Design of an antibody Fv against a Planctomycetota ClpX-type ZB domain-containing protein

Target, a ClpX-type ZB domain-containing protein from a Planctomycetota bacterium: MAMPPYTIQCQACGAKASLKVASHWSDGETRELKTYSIVCDSCLDAALKMAKARHLHCQVLPGESIEPPGVWELGAGKSSGALVRRPDLENASQ

Starting Fv (heavy chain H: and light chain L:, each numbered sequentially; target residues carry no prefix): VH: QVQLLESGAELARPGASVKLSCKASGYTFTDYFTQWVRQRPGQGLEWIGAIHPGDGDTRYSQKFKGKATLTADTSSSTASMQLSSLASEDSAVYYCARLIHYKYYWGQGTSVTVSS VL: DIQMTQSPSSLSASLGGKVTITCKANQDINGFLAWYQHKPGKGPRLLIYYTFLLQSGISSRFSGSGSGRDYSFSISNLEPEDAATYYCLQQNELPRTFGGGTKLEIK

Structure prediction before any mutation:
């Protein structure tokens, strides 16, 4: 993940990003938020479709779990654990 | 529908400058990077740079710093690229492009020919 | 900047055959790699985005795979229309970087 002095770019369209699409992953000892993409509001539907496709193709080893993709709001300087989850956006289209 | 209409062909002498334009329609011009790519005869595609018209955020490939200058006029929804100190190796087709949902949409290309 | 090494630079193949083209990045690009077809006088045509996703209207004869730094692109059951130059493009970050291209000739 780049930490530039300038705005984080939407990976889908190059606009300014506002959302993270990710899944919680665990191996029973470690928990991580695994990012699929960082996007703007207008690209969320495309990002969710891509993330769901990636989740379906994910190989899960014994003892591991990976939740379905979720959506978090980005904030300046916030770590993944401090981001606000937006469940209301996770089933927006289709 | 998204459209990118590029300016007409340019014929220039070595050392001159040209300004290429890309008029955008069918979307909110100020919200998205407009990007520029070139292809020299018999060569691969080269990414030149990008500009976000809403705040002027401008990014360049290292190779094109000092060669290309990107600007945008929000009142006319037009992105421009000035190529300076033209040399024969700058003869190419130049494309403007916009990324939508992981997919690039391209202008028709502008031919620049640099000859003595 | 991310460097993309595409190989081979050219190849020739027979109708009905299959070809495979590779791109290697000098750092992880997290699957953000597209494959484009380019013919003289036309703009680049998107075939595959995000490693394996087929663009709408593109034949399933085109396919892609890979992860991390290593990516592959294949065309099966080659047709005369497939003669073109093919490029990978990393879309993980700016600046964008293309592979050097692969010119495909159908004999």
């Amino acid at each position: 993940m780049a930490m530039p002095p300038y705005t984080i770019q939407c990976q889908a369209c190059g606009a300014k990003a506002s959302l993270k699409v990710a899944s919680h992953w665990s191996d029973g000892e470690t928990r991580e938020l695994k990012t699929y993409s960082i996007v703007c509001d207008s690209c969320l539907d495309a990002a969710l479709k891509m993330a769901k496709a990636r989740h379906l193709h994910c190989q899960v080893l014994p003892g591991e779990s990976i939740e379905p993709p979720g959506v978090w709001e980005l904030g300046a300087g916030k770590s993944s654990g401090a981001l606000v989850r937006r469940p209301d956006l996770e089933n927006a289209s289709q | 529908q998204v459209q990118l209409l590029e300016s007409g062909a340019e014929l220039a002498r070595p050392g001159a400058s040209v300004k290429l334009s890309c008029k955008a329609s069918g979307y909110t011009f100020t919200d998205y990077f407009t990007q520029w790519v070139r292809q020299r005869p018999g060569q691969g595609l080269e990414w030149i740079g990008a500009i976000h018209p809403g705040d002027g955020d401008t990014r360049y490939s290292q190779k094109f710093k000092g060669k290309a200058t990107l600007t945008a006029d929000t009142s006319s929804s037009t992105a421009s690229m000035q190529l300076s100190s033209l040399a024969s190796e700058d003869s190419a087709v130049y494309y403007c492009a916009r990324l939508i949902h992981y997919k690039y949409y391209w202008g028709q290309g502008t031919s620049v020919t640099v000859s003595s | 900047d991310i460097q993309m090494t595409q190989s081979p630079s050219s190849l020739s193949a027979s109708l009905g055959g299959k070809v495979t083209i590779t791109c290697k990045a000098n750092q992880d690009i997290n699957g953000f790699l597209a494959w484009y077809q380019h013919k003289p006088g036309k703009g680049p045509r998107l075939l595959i985005y995000y490693t394996f996703l087929l663009q709408s209207g593109i034949s399933s004869r085109f396919s892609g795979s890979g992860s991390g730094r290593d990516y592959s692109f294949s065309i099966s059951n080659l047709e005369p229309e497939d003669a073109a130059t093919y490029y990978c493009l990393q879309q993980n970050e700016l600046p964008r970087t293309f592979g050097g291209g692969t010119k495909l000739e159908i004999k």

All structures and binding effects described here were computed and would need to be confirmed by experiment.

(1) Y to K at position H:102: predicted binding deteriorated versus the parent, here the starting Fv. The CDR-H3 tyrosine had lain against target Q11, A12, A46 and M50, with a backbone-to-backbone hydrogen bond to A12. The mutant could not be placed on the target with confidence. A flexible, charged lysine was probably a poor substitute for a ring on this largely nonpolar surface.

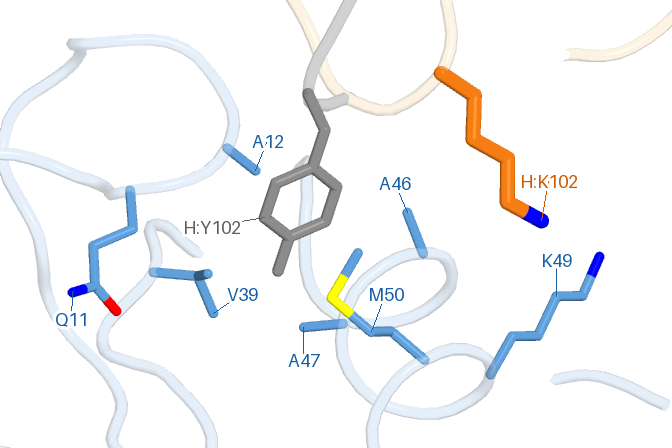
Y to K at H:102, laid onto the parent's pose near target Q11, A12, A46 and M50, with the old side chain gray, the new one orange and target residues blue. Throughout, dashed lines are the polar contacts of just the one model drawn; the text goes by what most predictions agree on, which may be fewer bonds.

(2) D to E at position H:55 with L to K at position L:94, scored against the target, gave a predicted loss in affinity. H:D55 in CDR-H2 had formed a salt bridge with target K16, and L:L94 in CDR-L3 had rested on Q9. No reliable pose emerged. Either the longer acid or the added positive charge could have been responsible.

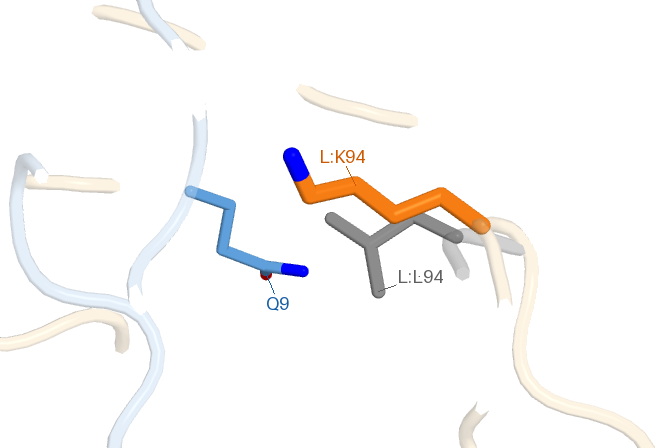
L to K at L:94, laid onto the parent's pose beside target Q9.

(3) In the mutant combining H to Y at position H:101 and Y to P at position L:49, the predicted interaction was weakened. H:H101 had touched target C43 and A46 and made a backbone hydrogen bond with A12, while the framework residue L:Y49 had contacted M50. The mutant's placement was uncertain. Tyrosine may have crowded the target helix, or proline may have distorted the framework next to CDR-L2.

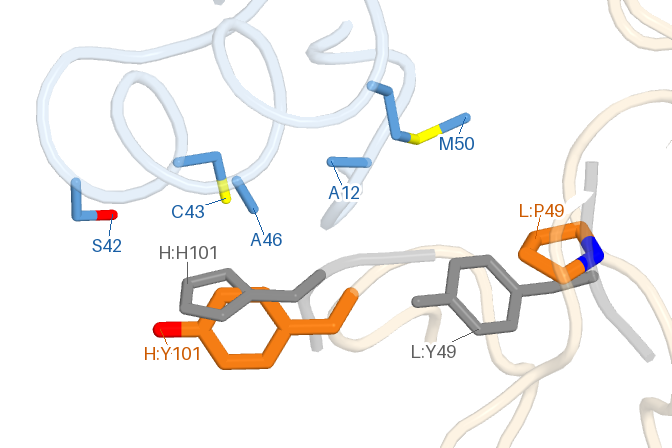
H to Y at H:101 and Y to P at L:49, with target A12, S42, C43, A46 and M50.

(4) For I to E at position H:100, the prediction was, in a word, worse. This CDR-H3 isoleucine had only grazed target A12 and C13, yet the mutant had no dependable pose. Such slight contact did not explain the loss, although a charge here may have unsettled the loop carrying H:H101 and H:Y102.

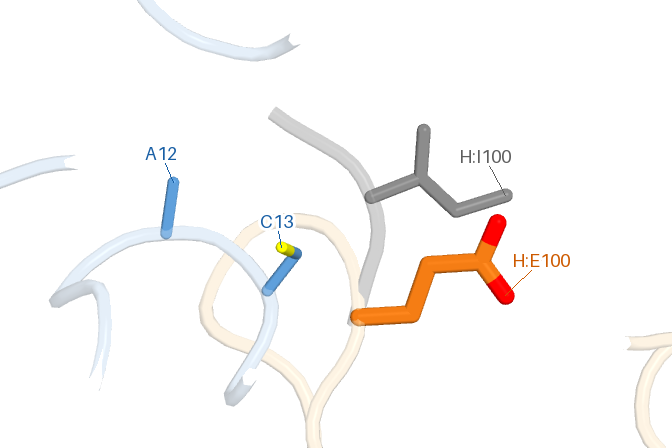
I to E at H:100, near target A12 and C13.

(5) Y to W at position H:102: predicted binding held about steady versus the parent. Tryptophan kept the contacts with target Q11, A12 and M50, and reached S37, V39 and A47 while leaving A46. A hydrogen bond to the Q11 backbone replaced the one to A12. The site thus appeared to accept a larger ring without net benefit, and the swap was not kept.

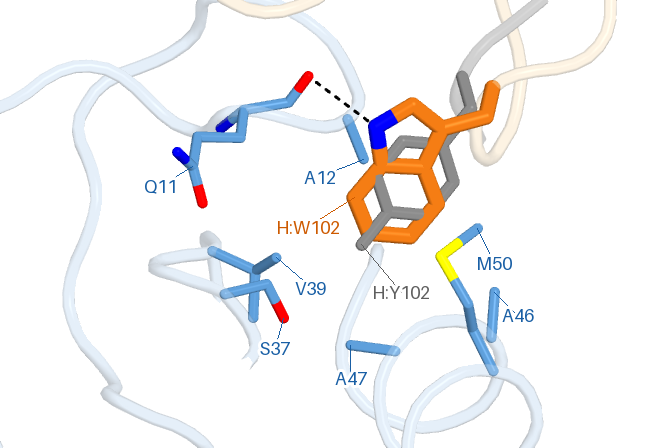
Y to W at H:102, among target Q11, A12, S37, V39, A47 and M50.

(6) Y to H at position H:32 with Y to F at position H:102 gave a predicted gain in affinity. In CDR-H1, H:H32 still touched target C13 but gave up the tyrosine's contact with A15 and hydrogen bond to S42. H:F102 retained the earlier contacts at its position, including the A12 backbone bond, and added S37 and A47. Removing the hydroxyl may have let the ring settle into nonpolar surroundings, but neither swap was tested alone. This mutant became the parent.

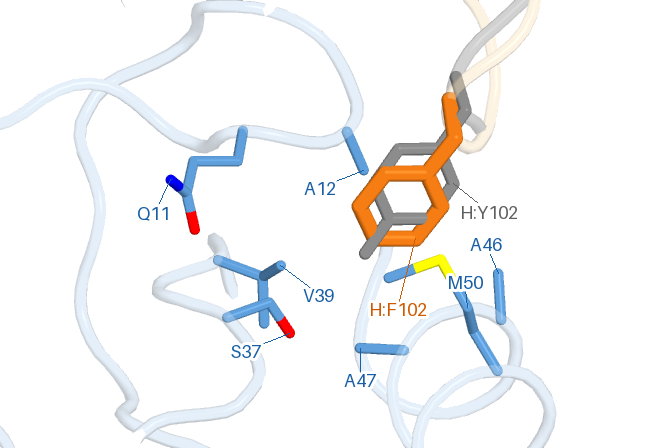
Y to F at H:102, among target Q11, A12, S37, A46, A47 and M50.

(7) In the mutant with F to I at position H:102, the predicted interaction was greatly weakened. The phenylalanine had bridged the target loop at Q11 and A12, the strand at S37 and the helix at A46, A47 and M50. With isoleucine, no trustworthy pose was found. Hydrophobicity alone seemed insufficient, presumably because a short, branched side chain could not span these elements.

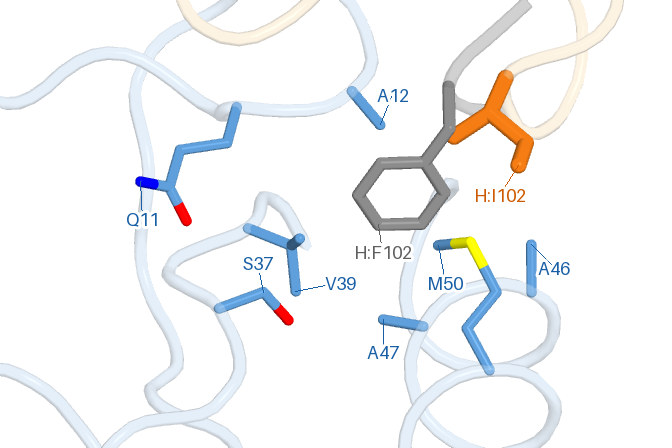
F to I at H:102, with target Q11, A12, S37, A46, A47 and M50.

(8) The predicted result of F to K at position H:102 was far worse. The ring's contacts with the target loop, strand and helix again gave way to an uncertain pose. Lysine had the length that isoleucine lacked, but offered no flat face and probably brought a charge into nonpolar surroundings, as in mutant 1.

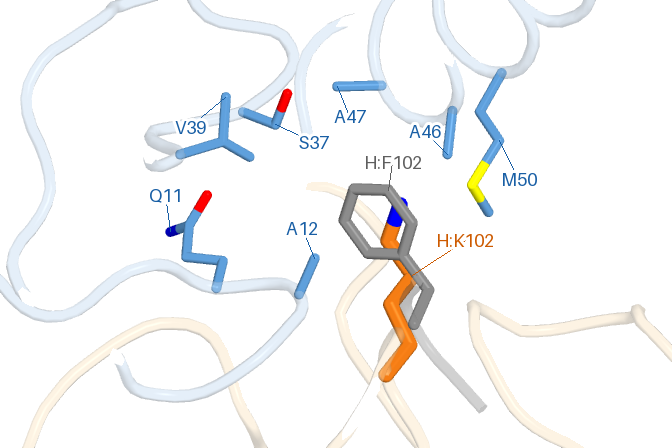
F to K at H:102, with target Q11, A12, S37, A46, A47 and M50.

(9) F to E at position L:32: predicted binding deteriorated sharply versus the parent. This CDR-L1 ring had packed against target Q11, S37 and M50, all of which H:F102 also touched. The mutant lacked a credible pose. The two rings likely covered one continuous patch, where a carboxylate would be costly to strip of water.

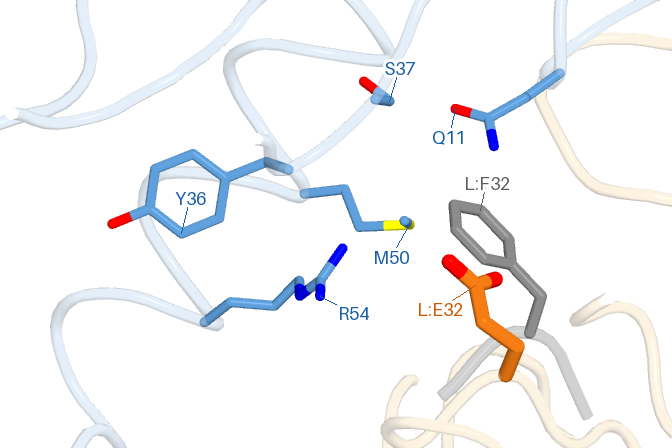
F to E at L:32, near target Q11, S37 and M50.

(10) L to E at position L:94 gave a computed gain in affinity. Where leucine had simply leaned on target Q9, glutamate formed a hydrogen bond with it, a natural pairing of carboxylate and amide. H:Q35 also bonded to Q9, and H:F33 exchanged its packing on G14 for a backbone hydrogen bond there and a contact with K16. H:L99 lost contact with A12, and H:H101 with A46. The better polar match may have outweighed these losses, and the swap was carried forward.

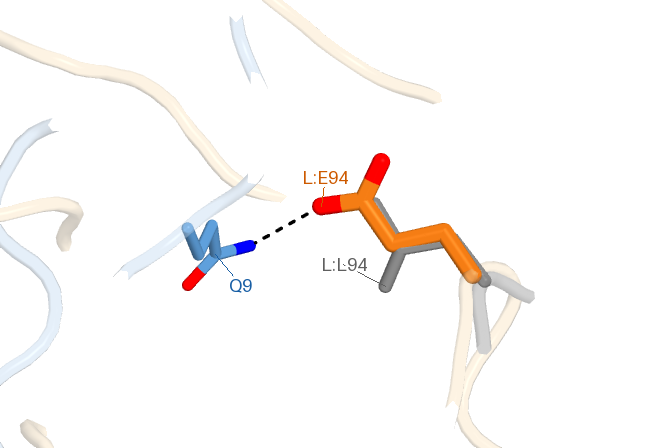
L to E at L:94 beside target Q9, with the old binder laid onto the new pose.

(11) In the mutant with D to A at position H:57, the modelled interaction was weakened. This CDR-H2 aspartate had formed a salt bridge with target K16 in the parent, whereas alanine made no lasting contact. The new contacts of H:F33 and H:Q35 from mutant 10 also disappeared, although H:L99 and H:H101 regained some packing. Loss of the charge pair was the simplest explanation.

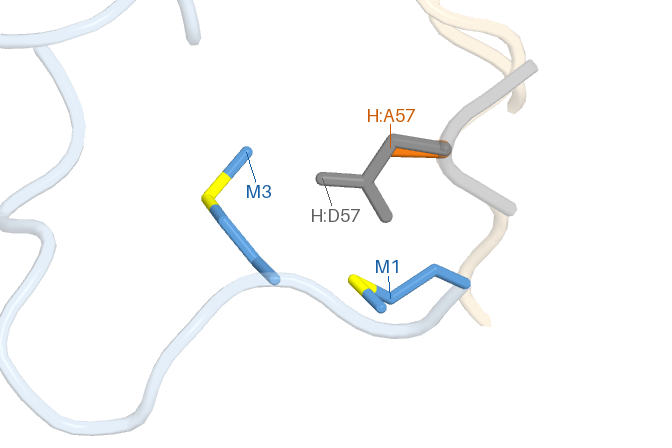
D to A at H:57 near target M1 and M3, with the old binder laid onto the new pose.

(12) Together, L to V at position H:99 and F to K at position H:102 were predicted to be worse. In CDR-H3, valine kept the leucine's contact with target C13 but not G14. Lysine left the ring's site for S42 and C43, and the pose shifted, with H:H32 losing C13 and H:F33 moving to T7 and I8. The earlier lysine mutants made H:102 the likelier cause, though the valine's share was unresolved.

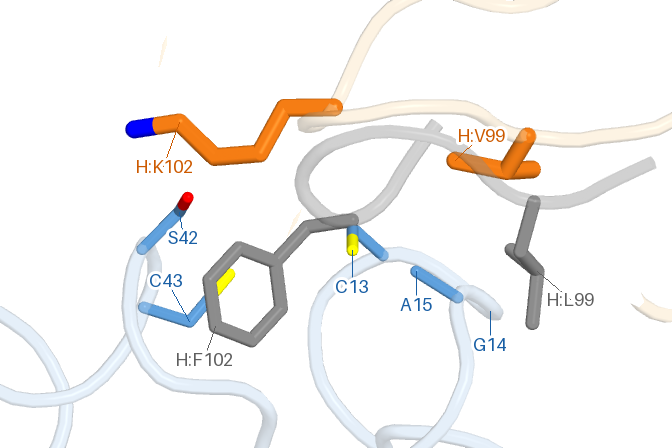
L to V at H:99 and F to K at H:102 near target C13, G14, S42 and C43, with the old binder laid onto the new pose.

(13) F to S at position H:102 with Y to S at position L:50: predicted binding deteriorated severely versus the parent. Both rings had packed on target M50, and L:Y50 in CDR-L2 had also hydrogen-bonded to the Y36 backbone. No convincing pose remained. Two small polar residues probably left much of this surface uncovered, but their effects could not be separated.

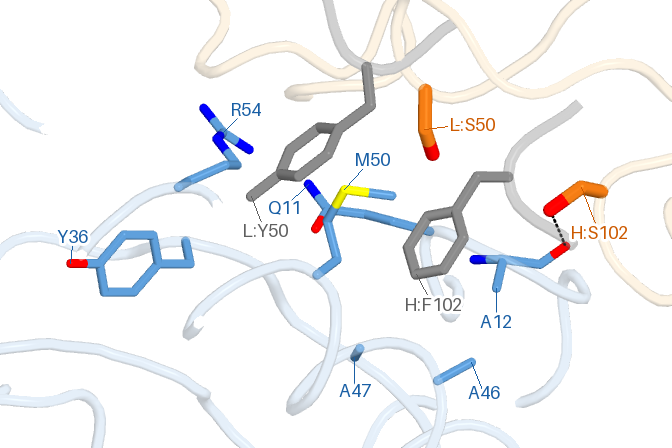
F to S at H:102 and Y to S at L:50, with target Q11, A12, Y36, A46, A47 and M50.

(14) G to F at position L:31 produced a predicted gain in affinity. The CDR-L1 glycine had scarcely reached target R54, whereas phenylalanine packed against it. Neighboring L:N30 gained hydrogen bonds to the backbone of T35 and Y36, and H:L99 recovered A12. An aromatic face suits the long, flat-ended side chain of arginine, and it plausibly extended the interface along the helix. The swap was retained.

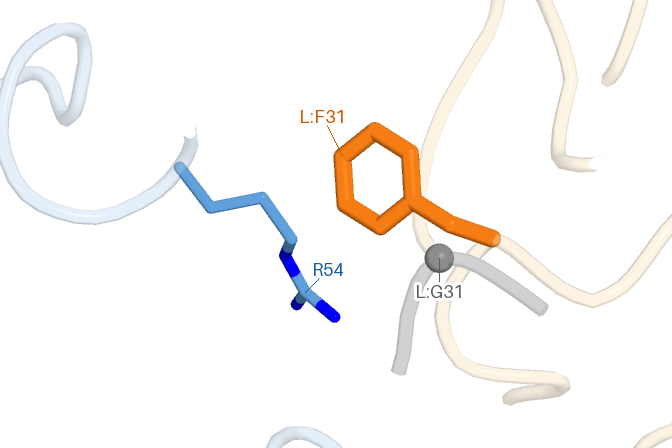
G to F at L:31, beside target R54.

(15) In the mutant with E to G at position L:93, the predicted interaction was essentially preserved. Neither residue at this CDR-L3 position engaged the target consistently, which probably explained the tolerance. Adjacent L:N92 lost a backbone hydrogen bond to target Q11 at no evident cost. The parent was unchanged.

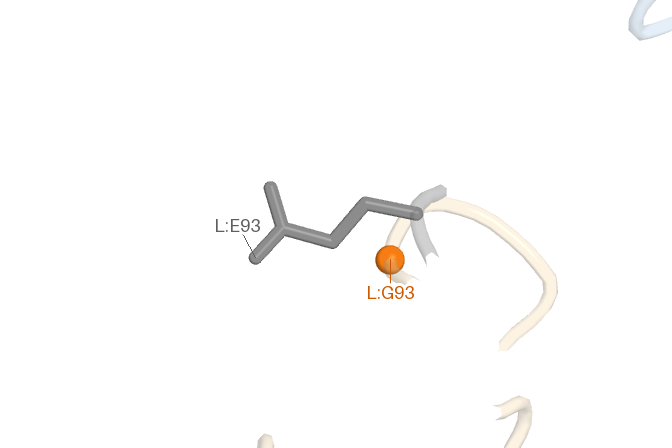
E to G at L:93, with no target residue close enough to be drawn.

(16) The prediction for H to R at position H:52 was better. The CDR-H2 histidine had rested on target K16, while arginine hydrogen-bonded to the G14 backbone, as suits a long donor reaching into a loop. H:F33 returned to packing on G14, and H:H101 to C43 and A46. The contacts that H:F33 and H:Q35 had gained in mutant 10 were lost, suggesting that they were dispensable. This mutant became the parent.

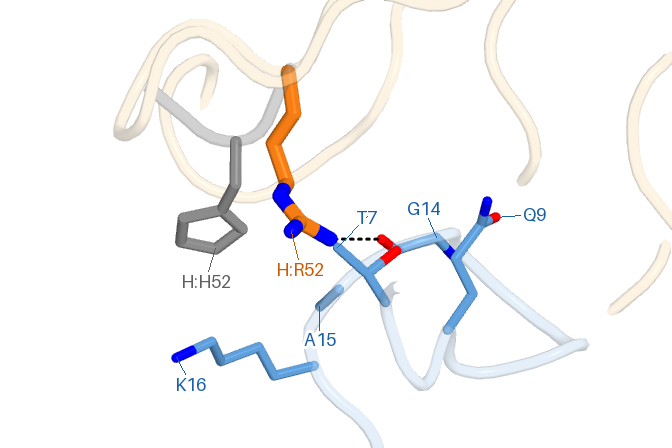
H to R at H:52, near target Q9, G14, A15 and K16.

(17) L to G at position H:99: predicted binding deteriorated greatly versus the parent. Leucine had packed on target A12 and C13, which glycine hardly reached. H:H101 and H:F102 both lost their backbone hydrogen bonds to A12, and new contacts from H:H101 to S42 and L:Y49 to M50 did not compensate. The leucine probably both filled space and held CDR-H3 in register with the target loop.

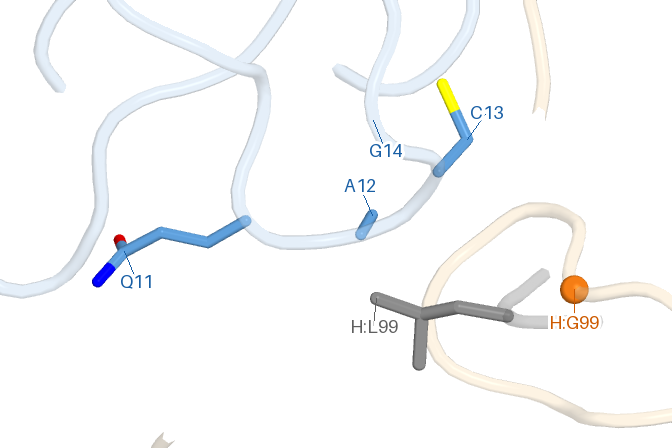
L to G at H:99, near target Q11, A12, C13 and G14.

The best design overall was mutant 16, predicted to bind far better than the starting Fv, with a confidently modelled interface. It carried Y to H at H:32, H to R at H:52, Y to F at H:102, G to F at L:31 and L to E at L:94.

Final Fv: VH: QVQLLESGAELARPGASVKLSCKASGYTFTDHFTQWVRQRPGQGLEWIGAIRPGDGDTRYSQKFKGKATLTADTSSSTASMQLSSLASEDSAVYYCARLIHFKYYWGQGTSVTVSS VL: DIQMTQSPSSLSASLGGKVTITCKANQDINFFLAWYQHKPGKGPRLLIYYTFLLQSGISSRFSGSGSGRDYSFSISNLEPEDAATYYCLQQNEEPRTFGGGTKLEIK

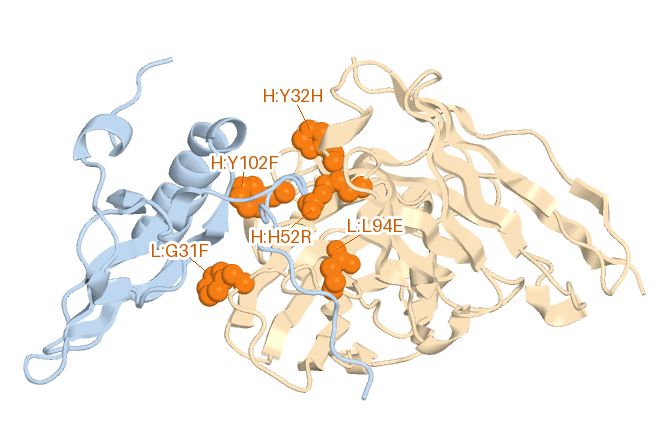
The final complex, with the target pale blue, the binder pale orange and the side chains that differ from the start as orange spheres.

The predictions favored, above all, aromatic coverage of the target surface formed by Q11, A12, S37, V39, A46, A47 and M50. Phenylalanine occupied H:102 in the best design, and tyrosine and tryptophan performed about equally there, with L:F32 covering the adjoining surface. Further along the helix, L:F31, L:Y50 and L:F52 set rings against R54, while L:N30 and L:Y50 bonded to the strand backbone at T35 and Y36.

At the target loop from A12 to G14, the models favored close packing combined with backbone hydrogen bonds: leucine at H:99, the main chain of H:101 and H:102 paired with A12, H:H32 at C13, and H:F33 and a long donor, H:R52, at G14. Acidic residues were preferred at L:94 and H:57, although their contacts with Q9 and K16 were not among those of the final model.

The predictions argued against lysine or isoleucine at H:102, glutamate at H:100 or L:32, glycine at H:99 and alanine at H:57. Swaps at H:55, H:101, L:49 and L:50 were tested only in pairs, each with a predicted loss, so their individual costs remained unknown.